The target is the Fe-S cluster assembly iron-binding protein IscA from Beutenbergiaceae, possibly just one domain of it, and the binder is an antibody Fv. All structures here are computer predictions, and all outcomes come from assessing their interfaces rather than from measurement.

Target sequence: MLTLTENAQTAVNEIAASADLPQGGGLRIAPSASQPGGLDLGLAPEPVPGDQVIETGAVPVFVEPQASEALDALTLDTAPAQPGQPGPAFQLTPQAATA

Starting design: VH: QVQLVQSGAEVKKPGSSVKVSCKASGGNIILSVNSWVRQAPGQGLEWMGWISLLFRKTNYAQKFQGRVIITADESSNTAYMELNSLKSEDTAVYYCAKRDLFNLKKEGEDYNSMKMIWGQGTMVTVSS VL: DIVLTQTPLSLPVSLGDQASISCRSSQSLLDSDGDNLLHWYLQKPGQSPKLLIYKASNRASGVPDRFSGSGSGTDFTLKISRVEAEDLGVYFCSQDHIDFPITFGAGTKLELK

This is the structural model for those sequences.
């Protein structure tokens, strides 16, 4: 399943802290509706039925089932921020060999 | 910063095929959405298709469906566009482009740029 | 397919002039989040296109603030407050809304009088 680095967990917590997120809310990862072939990352007040729930210590991460399948062998990490980008940047890296 | 370097110019006869490569440096092309766009001499831009290896999915413009194959090779960090059954109307500069995989939304806003990084282009000339 | 209509197709200017380019879409480019999925590119001779403005009004990184975008839904405008020599070239609008293909306007050539 998708894993997060400590840097990614910190970034998720920072995003959540800037919002009035209800108890049980977290960051949701889903296939992008507006950018086909990509991923949307956004705050959600609760998981959608069928979401994978990943505990991060403070704020959970919810992963939509199709995205969960695609991300299964990957790790979410932070990336260097692009100039003019208002929030943290993320990248994906392969997990250590799973075979 | 990501750079996209494409293969060199090609001259082809009608009915043949061409395969243009697009090698990425400074980033992983496989974990991005890779698009192909062409521009005939003196004409506008025409989108051909994209590939997402994350979702193992391709999408081709209807005009090119059945003639275009877009692939990517993770080990060489290279994307490819193959166009078959070439016609003189296929004479154009062919560009590869990359956009970010992630769209970070905060309060309903998209914070990641829809920025595309473009290759230098590959001239393909189809003539008898 | 979504058709993007640019006007004018050729825009002769003097350096220091203000320039204004229009892009009209055959259907609304608003997505469900209220974003306009309309982008502007500049292509200089012999070069690949470079992004100037994304989502109608946001300047891409490194783009001077003399460039501004406006509009919503179907009608969009790119403005250059004071044209410099490096701004000459062909300007394209593009869209990547919803059930797509991606489409481009025909281009506006910004050239010296």
């Amino acid at each position: 399943m998708l894993t997060l680095t400590e840097n990614a967990q910190t970034a998720v917590n920072e995003i959540a802290a800037s919002a009035d997120l209800p108890q049980g809310g977290g960051l949701r990862i889903a296939p992008s509706a507006s950018q086909p072939g990509g991923l949307d990352l956004g705050l959600a007040p609760e998981p959608v039925p069928g979401d994978q729930v990943i505990e991060t210590g403070a704020v959970p991460v919810f992963v939509e089932p199709q995205a969960s399948e695609a991300l299964d062998a990957l790790t979410l990490d932070t990336a260097p921020a692009q100039p003019g980008q208002p929030g943290p940047a993320f990248q994906l890296t392969p997990q250590a060999a799973t075979a | 910063q990501v750079q996209l370097v494409q293969s060199g110019a090609e001259v082809k006869k009608p009915g043949s095929s061409v395969k243009v490569s697009c090698k990425a440096s400074g980033g992983n092309i496989i974990l991005s959405v890779n698009s192909w766009v062409r521009q005939a001499p003196g004409q506008g831009l025409e989108w051909m298709g994209w590939i997402s290896l994350l979702f193992r999915k391709t999408n081709y413009a209807q005009k090119f469906q059945g003639r275009v194959i877009i692939t990517a090779d993770e080990s060489s960090n290279t994307a490819y566009m193959e166009l078959n059954s070439l016609k003189s109307e296929d004479t154009a500069v062919y560009y590869c482009a990359k956009r970010d995989l992630f769209n970070l939304k905060k309060e309903g806003e998209d914070y990641n740029s829809m920025k595309m990084i473009w290759g230098q282009g590959t001239m393909v000339t189809v003539s008898s | 397919d979504i058709v993007l209509t640019q006007t004018p197709l050729s825009l002769p200017v003097s350096l220091g002039d203000q320039a204004s380019i229009s892009c009209r879409s055959s259907q609304s480019l608003l997505d469900s989040d209220g974003d306009n999925l309309l982008h502007w590119y500049l292509q200089k001779p012999g070069q690949s296109p470079k992004l100037l403005i994304y989502k109608a009004s946001n300047r891409a990184s490194g783009v001077p603030d003399r460039f501004s975008g406006s509009g919503s839904g179907t009608d969009f405008t790119l403005k250059i407050s004071r044209v410099e020599a490096e701004d000459l070239g062909v300007y394209f609008c593009s869209q990547d809304h919803i059930d797509f293909p991606i489409t481009f306007g025909a281009g506006t050539k910004l050239e010296l009088k």

Numbering runs sequentially along each chain and follows no antibody scheme. The starting design, our first running best, sits on the target mainly through its heavy chain. In CDR-H3, heavy-chain Leu101, Asn103 and Lys105 form backbone hydrogen bonds with the target strand carrying Leu39 and Leu41, while Phe102 lies among target Leu39, Leu41, Leu76, Phe90, Gln91 and Leu92. CDR-H2 covers the target loop at Pro36 and Gly37 and reaches helical Ala70.

Q: What does heavy-chain Asn28Phe/Leu101Val/Tyr111Ile do to affinity for the target?

A: It reduces predicted affinity. Phe28 finds a new contact with target Pro94. Val101 keeps the backbone bond to target Leu39 but loses leucine's side-chain contacts with Gly38 and Leu39. Ile111, like the tyrosine, only grazes the target's Gln85–Gly87 loop. No single swap can be blamed, and the starting design stays.

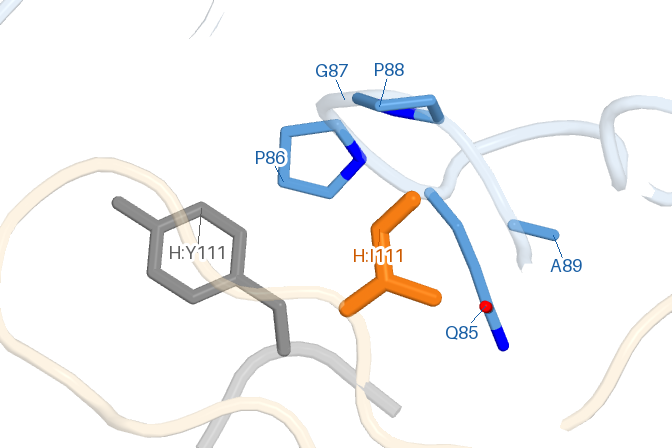
Heavy-chain Tyr111Ile beside target Gln85 to Ala89, with the old side chain gray, the new one orange and the target blue. Dashes in these pictures mark polar contacts in a single prediction; the text follows the consensus of the predictions, so the two can differ.

Q: Does heavy-chain Asn28Phe/Leu31Val/Leu101Val affect how the binder binds?

A: It doesn't appear to in the prediction, so the starting design remains. Phe28 meets target Thr93 and Pro94, Val31 preserves the contact with Leu92, and Val101 touches Gly38. The previous variant shares two of these swaps, which hints that Tyr111Ile was costly there, though Leu31Val could be compensating here.

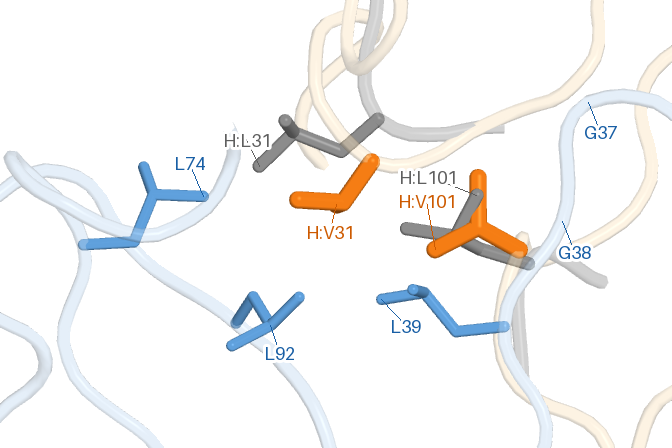
Heavy-chain Leu101Val and Leu31Val near target Gly38, Leu39, Leu74 and Leu92.

Q: Does heavy-chain Leu54Ile/Leu101Phe/Asn112Thr make the association less stable?

A: Yes, far less stable in the model, which cannot place the binder reliably. The original residues touched target Leu39, Ala70, Gly38 and Gln85. A phenyl ring at heavy-chain 101 might crowd the paired backbones, but there are no new contacts to test that idea.

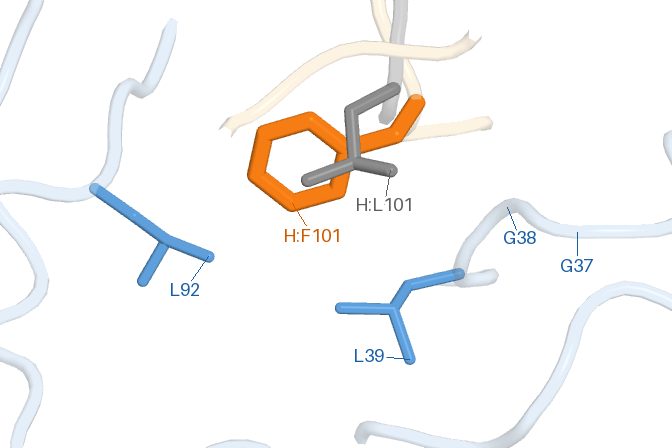
Heavy-chain Leu101Phe with target Gly37, Gly38, Leu39 and Leu92.

Q: Say we engineer in heavy-chain Asn28Phe/Leu101Val/Phe102Leu and light-chain Leu37Arg. Gain, loss or no real change?

A: A predicted gain, and this variant becomes the running best. Leu102 gives up target Leu39 and Leu76 but holds Leu41, Phe90, Gln91 and Leu92. Light-chain Arg37 only brushes target Ser34 and Gln35. The swaps at 28 and 101 brought no gain in earlier combinations, so the other two are the likelier cause. A flexible leucine may settle into this hydrophobic patch more easily than a rigid ring.

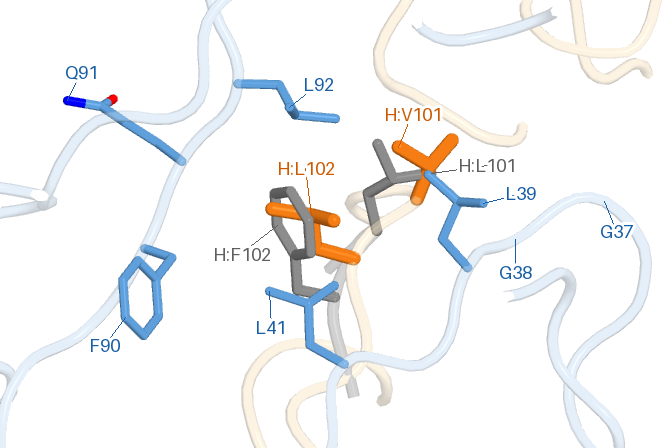
Heavy-chain Phe102Leu and Leu101Val against target Leu39, Leu41, Phe90 and Leu92.

Q: What happens to affinity with heavy-chain Ser52Pro/Leu102Val and light-chain Arg37Ile?

A: Predicted affinity falls sharply. Proline cannot donate the hydrogen bond that Ser52 made to the target's Gly37 backbone, and the shorter Val102 no longer reaches Gln91. Heavy-chain Arg99 also lets go of target Gln35, which light-chain Ile37 merely skims. These losses may add up.

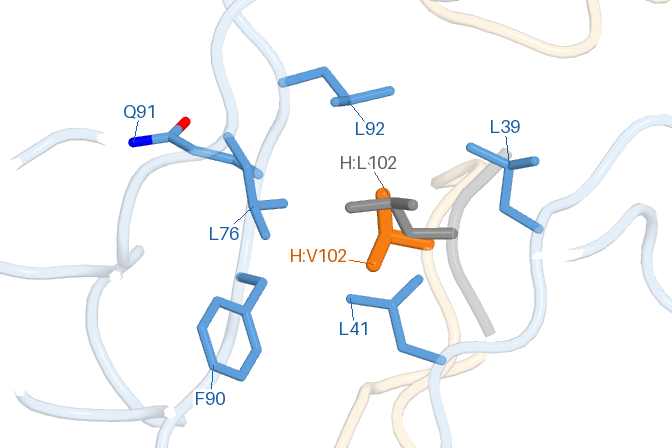
Heavy-chain Leu102Val facing target Leu41, Phe90, Gln91 and Leu92.

Q: Can you tell me whether heavy-chain Val33Ile/Lys106Ile/Ser113Pro affects binding?

A: It seems to: modelled binding improves, and all three swaps join the running best. Lys106 had no stable contact, whereas Ile106 rests against target Ile15 and Leu43, a natural match of nonpolar side chains. Ile33 adds target Gln35 to its Gly37 contact, and Pro113 meets Gln82. This variant alone cannot divide the credit.

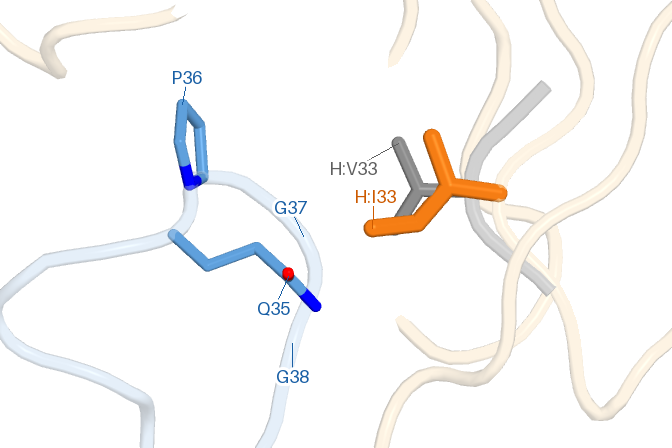
Heavy-chain Val33Ile beside the target loop from Gln35 to Gly38.

Q: Is the complex less stable with heavy-chain Leu31Met/Ile33Phe/Asn103Val/Ile106Pro?

A: Yes, much less by prediction, and no dependable pose emerges. Valine cannot replace Asn103's side-chain hydrogen bond to target Asp40, and proline may distort the loop where Ile106 met target Ile15 and Leu43. The swaps at 31 and 33 also alter contacting residues, so the cause remains open.

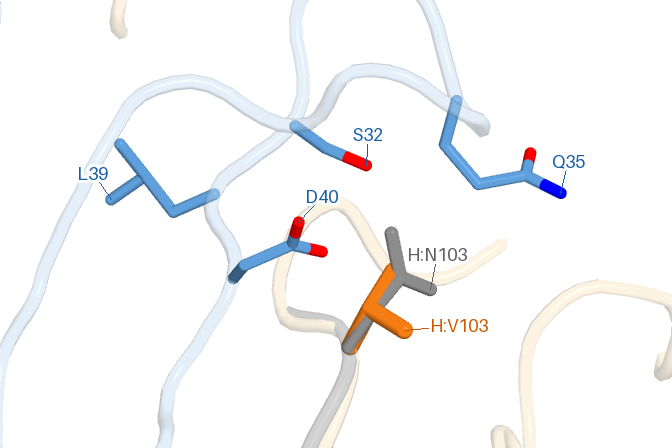
Heavy-chain Asn103Val near target Ser32, Gln35, Leu39 and Asp40.

Q: Suppose we introduce light-chain Ser61Asn. Does binding gain, lose or hold?

A: It is predicted to hold, and the running best is kept. Ser61 hydrogen-bonded to target Gln82, which asparagine scarcely reaches. That bond to a loop residue is probably worth little, since water can satisfy both partners.

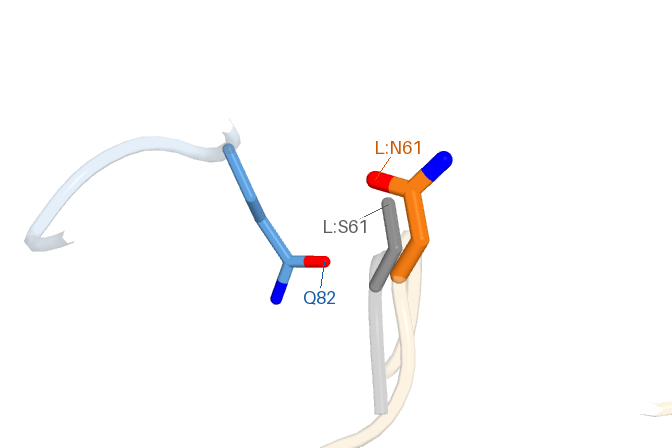
Light-chain Ser61Asn next to target Gln82.

Q: A basic question: what does light-chain Ser32Arg do to affinity?

A: It leaves computed affinity alone, and the swap is not kept. Serine and arginine both only skirt target Ala33, so the added charge apparently finds no partner.

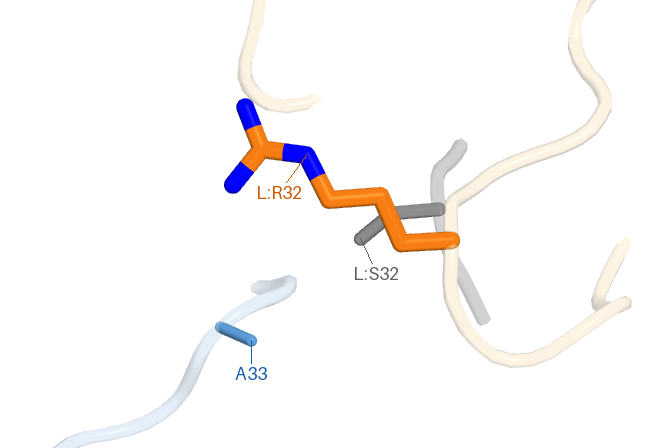
Light-chain Ser32Arg next to target Ala33.

Q: Does heavy-chain Leu104Ala change how the target is bound?

A: It seems to: predicted binding improves, giving a new running best. Leu104 touched target Leu41 and Phe90. Alanine keeps only Leu41, and heavy-chain Tyr111 now lies against Phe90. The smaller side chain plausibly makes room for the two aromatic residues to meet.

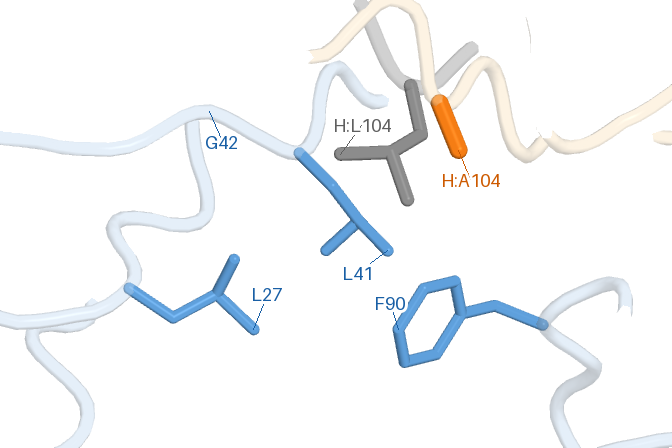
Heavy-chain Leu104Ala among target Leu27, Leu41, Gly42 and Phe90.

Q: Does heavy-chain Ile33Val destabilize the association?

A: No, modelled stability is about the same, and Ile33 stays. Valine loses target Gln35 but keeps Gly37, while heavy-chain Arg99 regains a hydrogen bond to the Pro36 backbone. This reversal suggests that the earlier three-swap gain owed more to Lys106Ile or Ser113Pro.

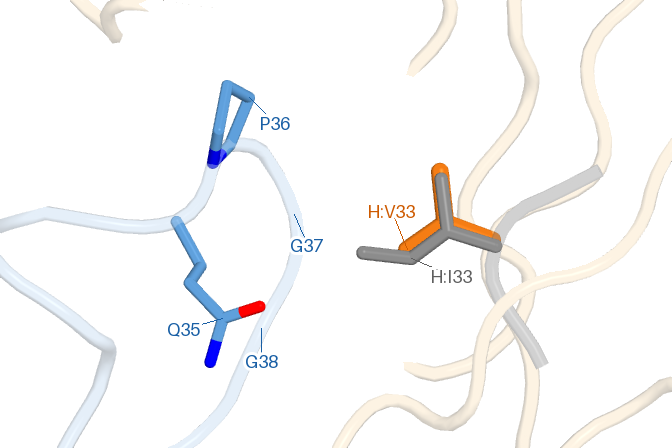
Heavy-chain Ile33Val beside target Gln35, Pro36 and Gly37.

Q: Say we put in heavy-chain Leu102Tyr. Gain, loss or neither?

A: A predicted loss. Tyrosine hydrogen-bonds to the target's Leu92 backbone and touches Leu39, but surrenders Leu41 and Phe90. Heavy-chain Ala104 loses target Leu41 too. The new polar bond apparently cannot repay the hydrophobic fit it displaces.

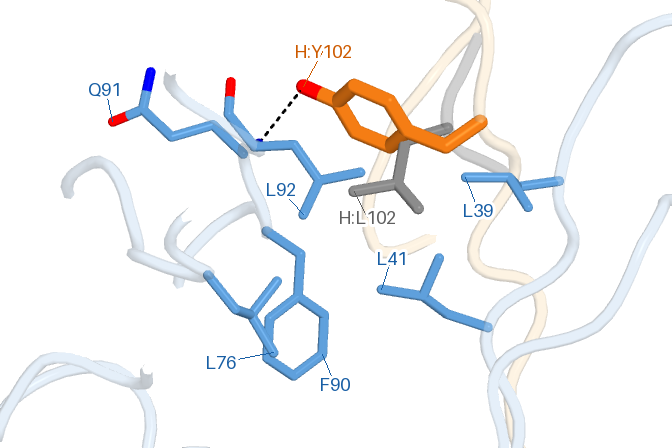
Heavy-chain Leu102Tyr among target Leu39, Leu41, Phe90 and Leu92.

Q: How does affinity respond to heavy-chain Lys105Gln?

A: It drops in the prediction. Lysine was only in slight contact with target Leu41, while glutamine meets Gln85 and Ala89. However, heavy-chain Asn103 loses its backbone bond with target Leu41, and Leu54 loses Leu39. The new contacts may come at the price of loosening the strand pairing.

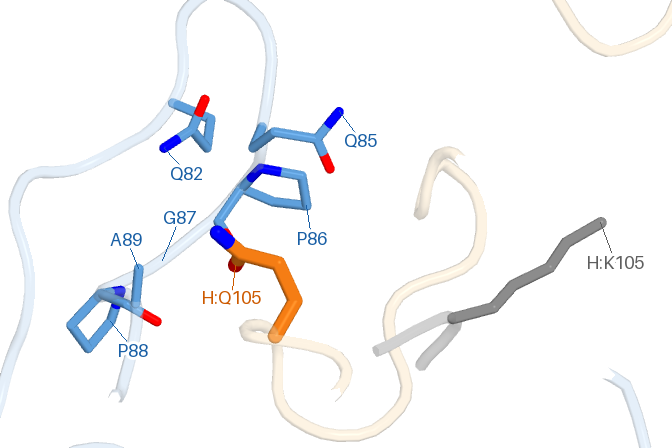
Heavy-chain Lys105Gln near target Gln85 and Ala89, with the old binder laid onto the new pose.

Q: Would you say heavy-chain Leu102Glu affects binding?

A: It seems to: computed binding weakens greatly, and the model finds no trustworthy arrangement. Leucine sat among target Leu41, Phe90, Gln91 and Leu92. Burying a carboxylate there would likely strip away its water without supplying a countercharge.

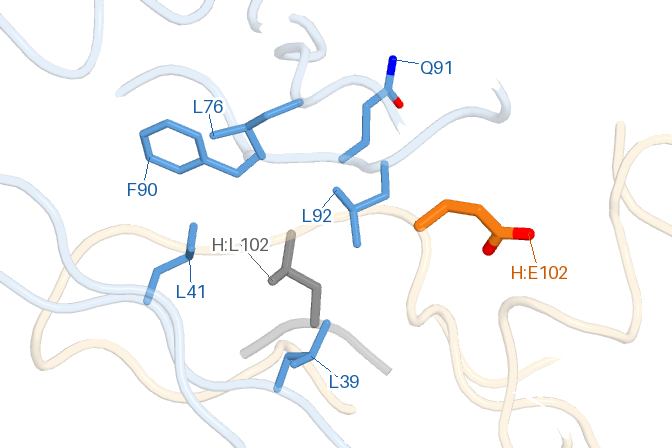
Heavy-chain Leu102Glu laid onto the earlier design's pose, facing target Leu41, Phe90 and Leu92.

Q: Does heavy-chain Ile33Val/Trp50Gly/Leu54Gly make the complex less stable?

A: Yes, the predicted loss is large. Gly50 abandons the tryptophan's contacts with target Pro36 and Gly37. Gly54 loses Leu39 and hardly reaches Ala70, and Val33 just grazes the target loop. Ile33Val was neutral alone, so the glycines are the likely cause, removing nonpolar surface and perhaps loosening CDR-H2.

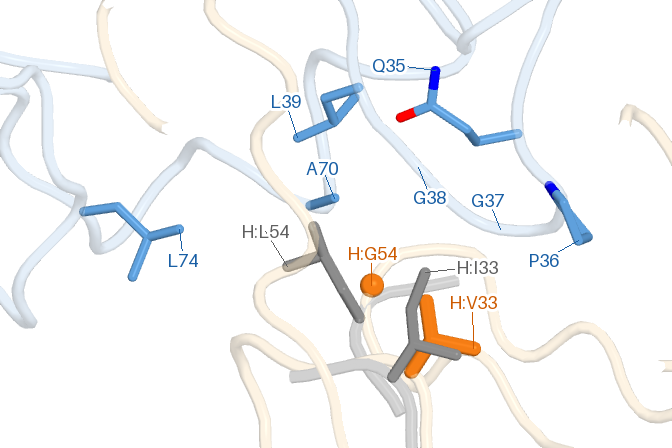
Heavy-chain Ile33Val and Leu54Gly near target Pro36, Gly37, Leu39 and Ala70.

Q: Imagine building in heavy-chain Asn103Arg. Gain, loss or no real change?

A: A loss, according to the model. Arginine keeps the backbone pairing with target Leu39 and Leu41, forms a salt bridge with Asp40 and reaches Ser34 and Gln35. It gives up asparagine's additional hydrogen bond to the Leu39 backbone, and heavy-chain Asn112 loses its packing against target Phe90. The contacts do not clearly explain the result, though immobilizing a long, charged side chain can be costly.

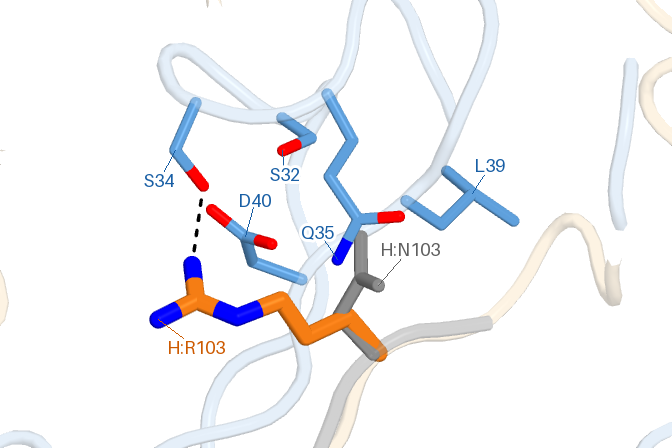
Heavy-chain Asn103Arg with target Ser34, Gln35, Leu39 and Asp40.

Q: What do heavy-chain Ser52Ala/Leu102Ala/Ile106Thr and light-chain Asp33Asn do to affinity?

A: They reduce predicted affinity steeply. Ala52 loses the hydrogen bond to target Gly37, Ala102 hardly reaches the hydrophobic patch, and Thr106 keeps Leu43 but not Ile15 or Leu41. Light-chain Asn33 retains the bond to target Ser34 and removes a like charge near Asp40, but any benefit seems swamped.

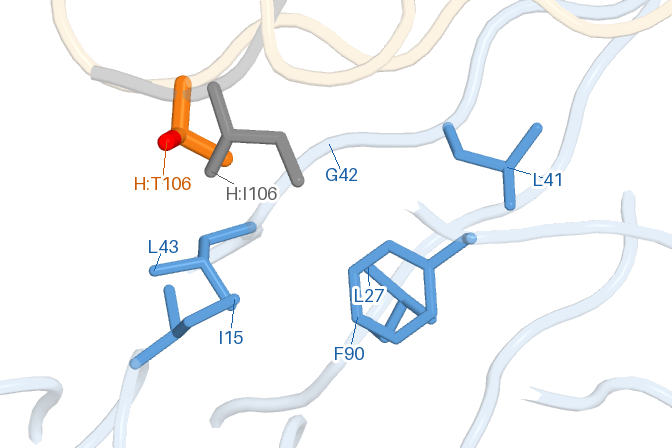
Heavy-chain Ile106Thr near target Ile15, Leu41 and Leu43.

Q: Does heavy-chain Leu54Ile/Phe55Tyr/Leu102Phe/Asn112Val have any effect on binding?

A: It seems to: modelled binding is far weaker. Ile54 keeps target Leu39 and Ala70, while Tyr55 loses Gly38. Phe102 drops Gln91 but reaches further, to Ile29, Leu39 and Leu76. Val112 cannot make asparagine's hydrogen bond to the target's Phe90 backbone. That lost bond may matter, but no swap is isolated.

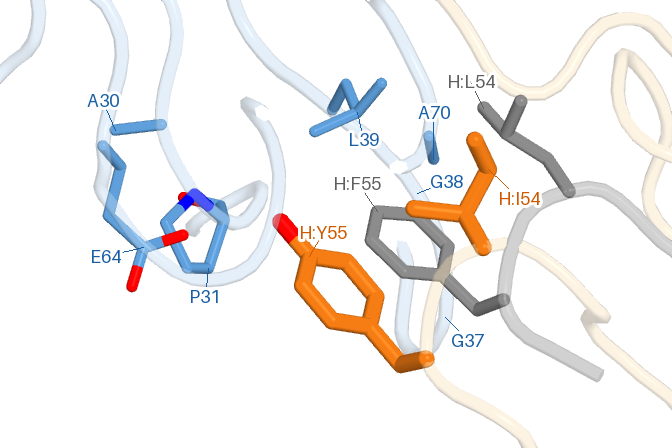
Heavy-chain Phe55Tyr and Leu54Ile against target Pro31, Gly37, Leu39 and Ala70.

The overall best is therefore the variant that introduced heavy-chain Leu104Ala. It also carries heavy-chain Asn28Phe/Val33Ile/Leu101Val/Phe102Leu/Lys106Ile/Ser113Pro and light-chain Leu37Arg. It is predicted to bind far better than the starting design, with a confidently modelled interface.

Final design: VH: QVQLVQSGAEVKKPGSSVKVSCKASGGFIILSINSWVRQAPGQGLEWMGWISLLFRKTNYAQKFQGRVIITADESSNTAYMELNSLKSEDTAVYYCAKRDVLNAKIEGEDYNPMKMIWGQGTMVTVSS VL: DIVLTQTPLSLPVSLGDQASISCRSSQSLLDSDGDNRLHWYLQKPGQSPKLLIYKASNRASGVPDRFSGSGSGTDFTLKISRVEAEDLGVYFCSQDHIDFPITFGAGTKLELK

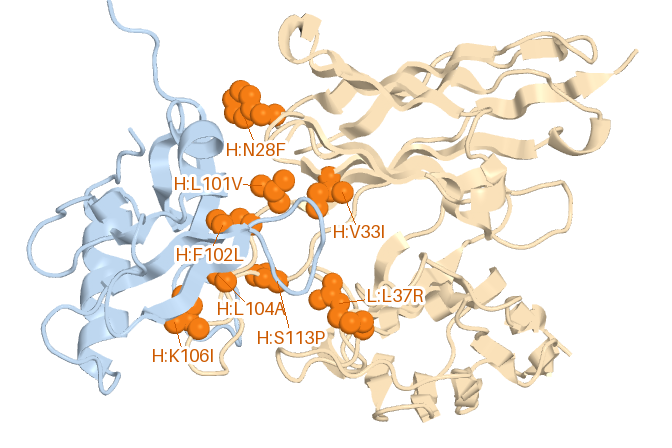
The whole final complex, with the target pale blue, the binder pale orange and the side chains that differ from the start as orange spheres.

For this target, the predictions favor a CDR-H3 that pairs its backbone with the Leu39–Leu41 strand, with heavy-chain Asn103 also bonding to target Asp40. Around that pairing they favor well-fitted nonpolar side chains: heavy-chain Leu102 against target Leu41, Phe90 and Leu92, and a small Ala104 that seems to let Tyr111 reach Phe90. Heavy-chain Ile106 against target Ile15 and Leu43 probably helps as well.

Evidence from combined swaps also supports keeping heavy-chain Trp50, Leu54 and Phe55 over the target's Pro36–Leu39 stretch, and hydrogen-bond donors at heavy-chain 52 and 112 for the backbones of target Gly37 and Phe90. Heavy-chain 33 accepts valine or isoleucine, and light-chain 32 and 61 tolerate the swaps tried. The predictions disfavor glutamate or tyrosine at heavy-chain 102, arginine at 103, glutamine at 105 and stripping CDR-H2 down to glycines. New contacts appear worthwhile only when the strand pairing and the hydrophobic fit around it survive.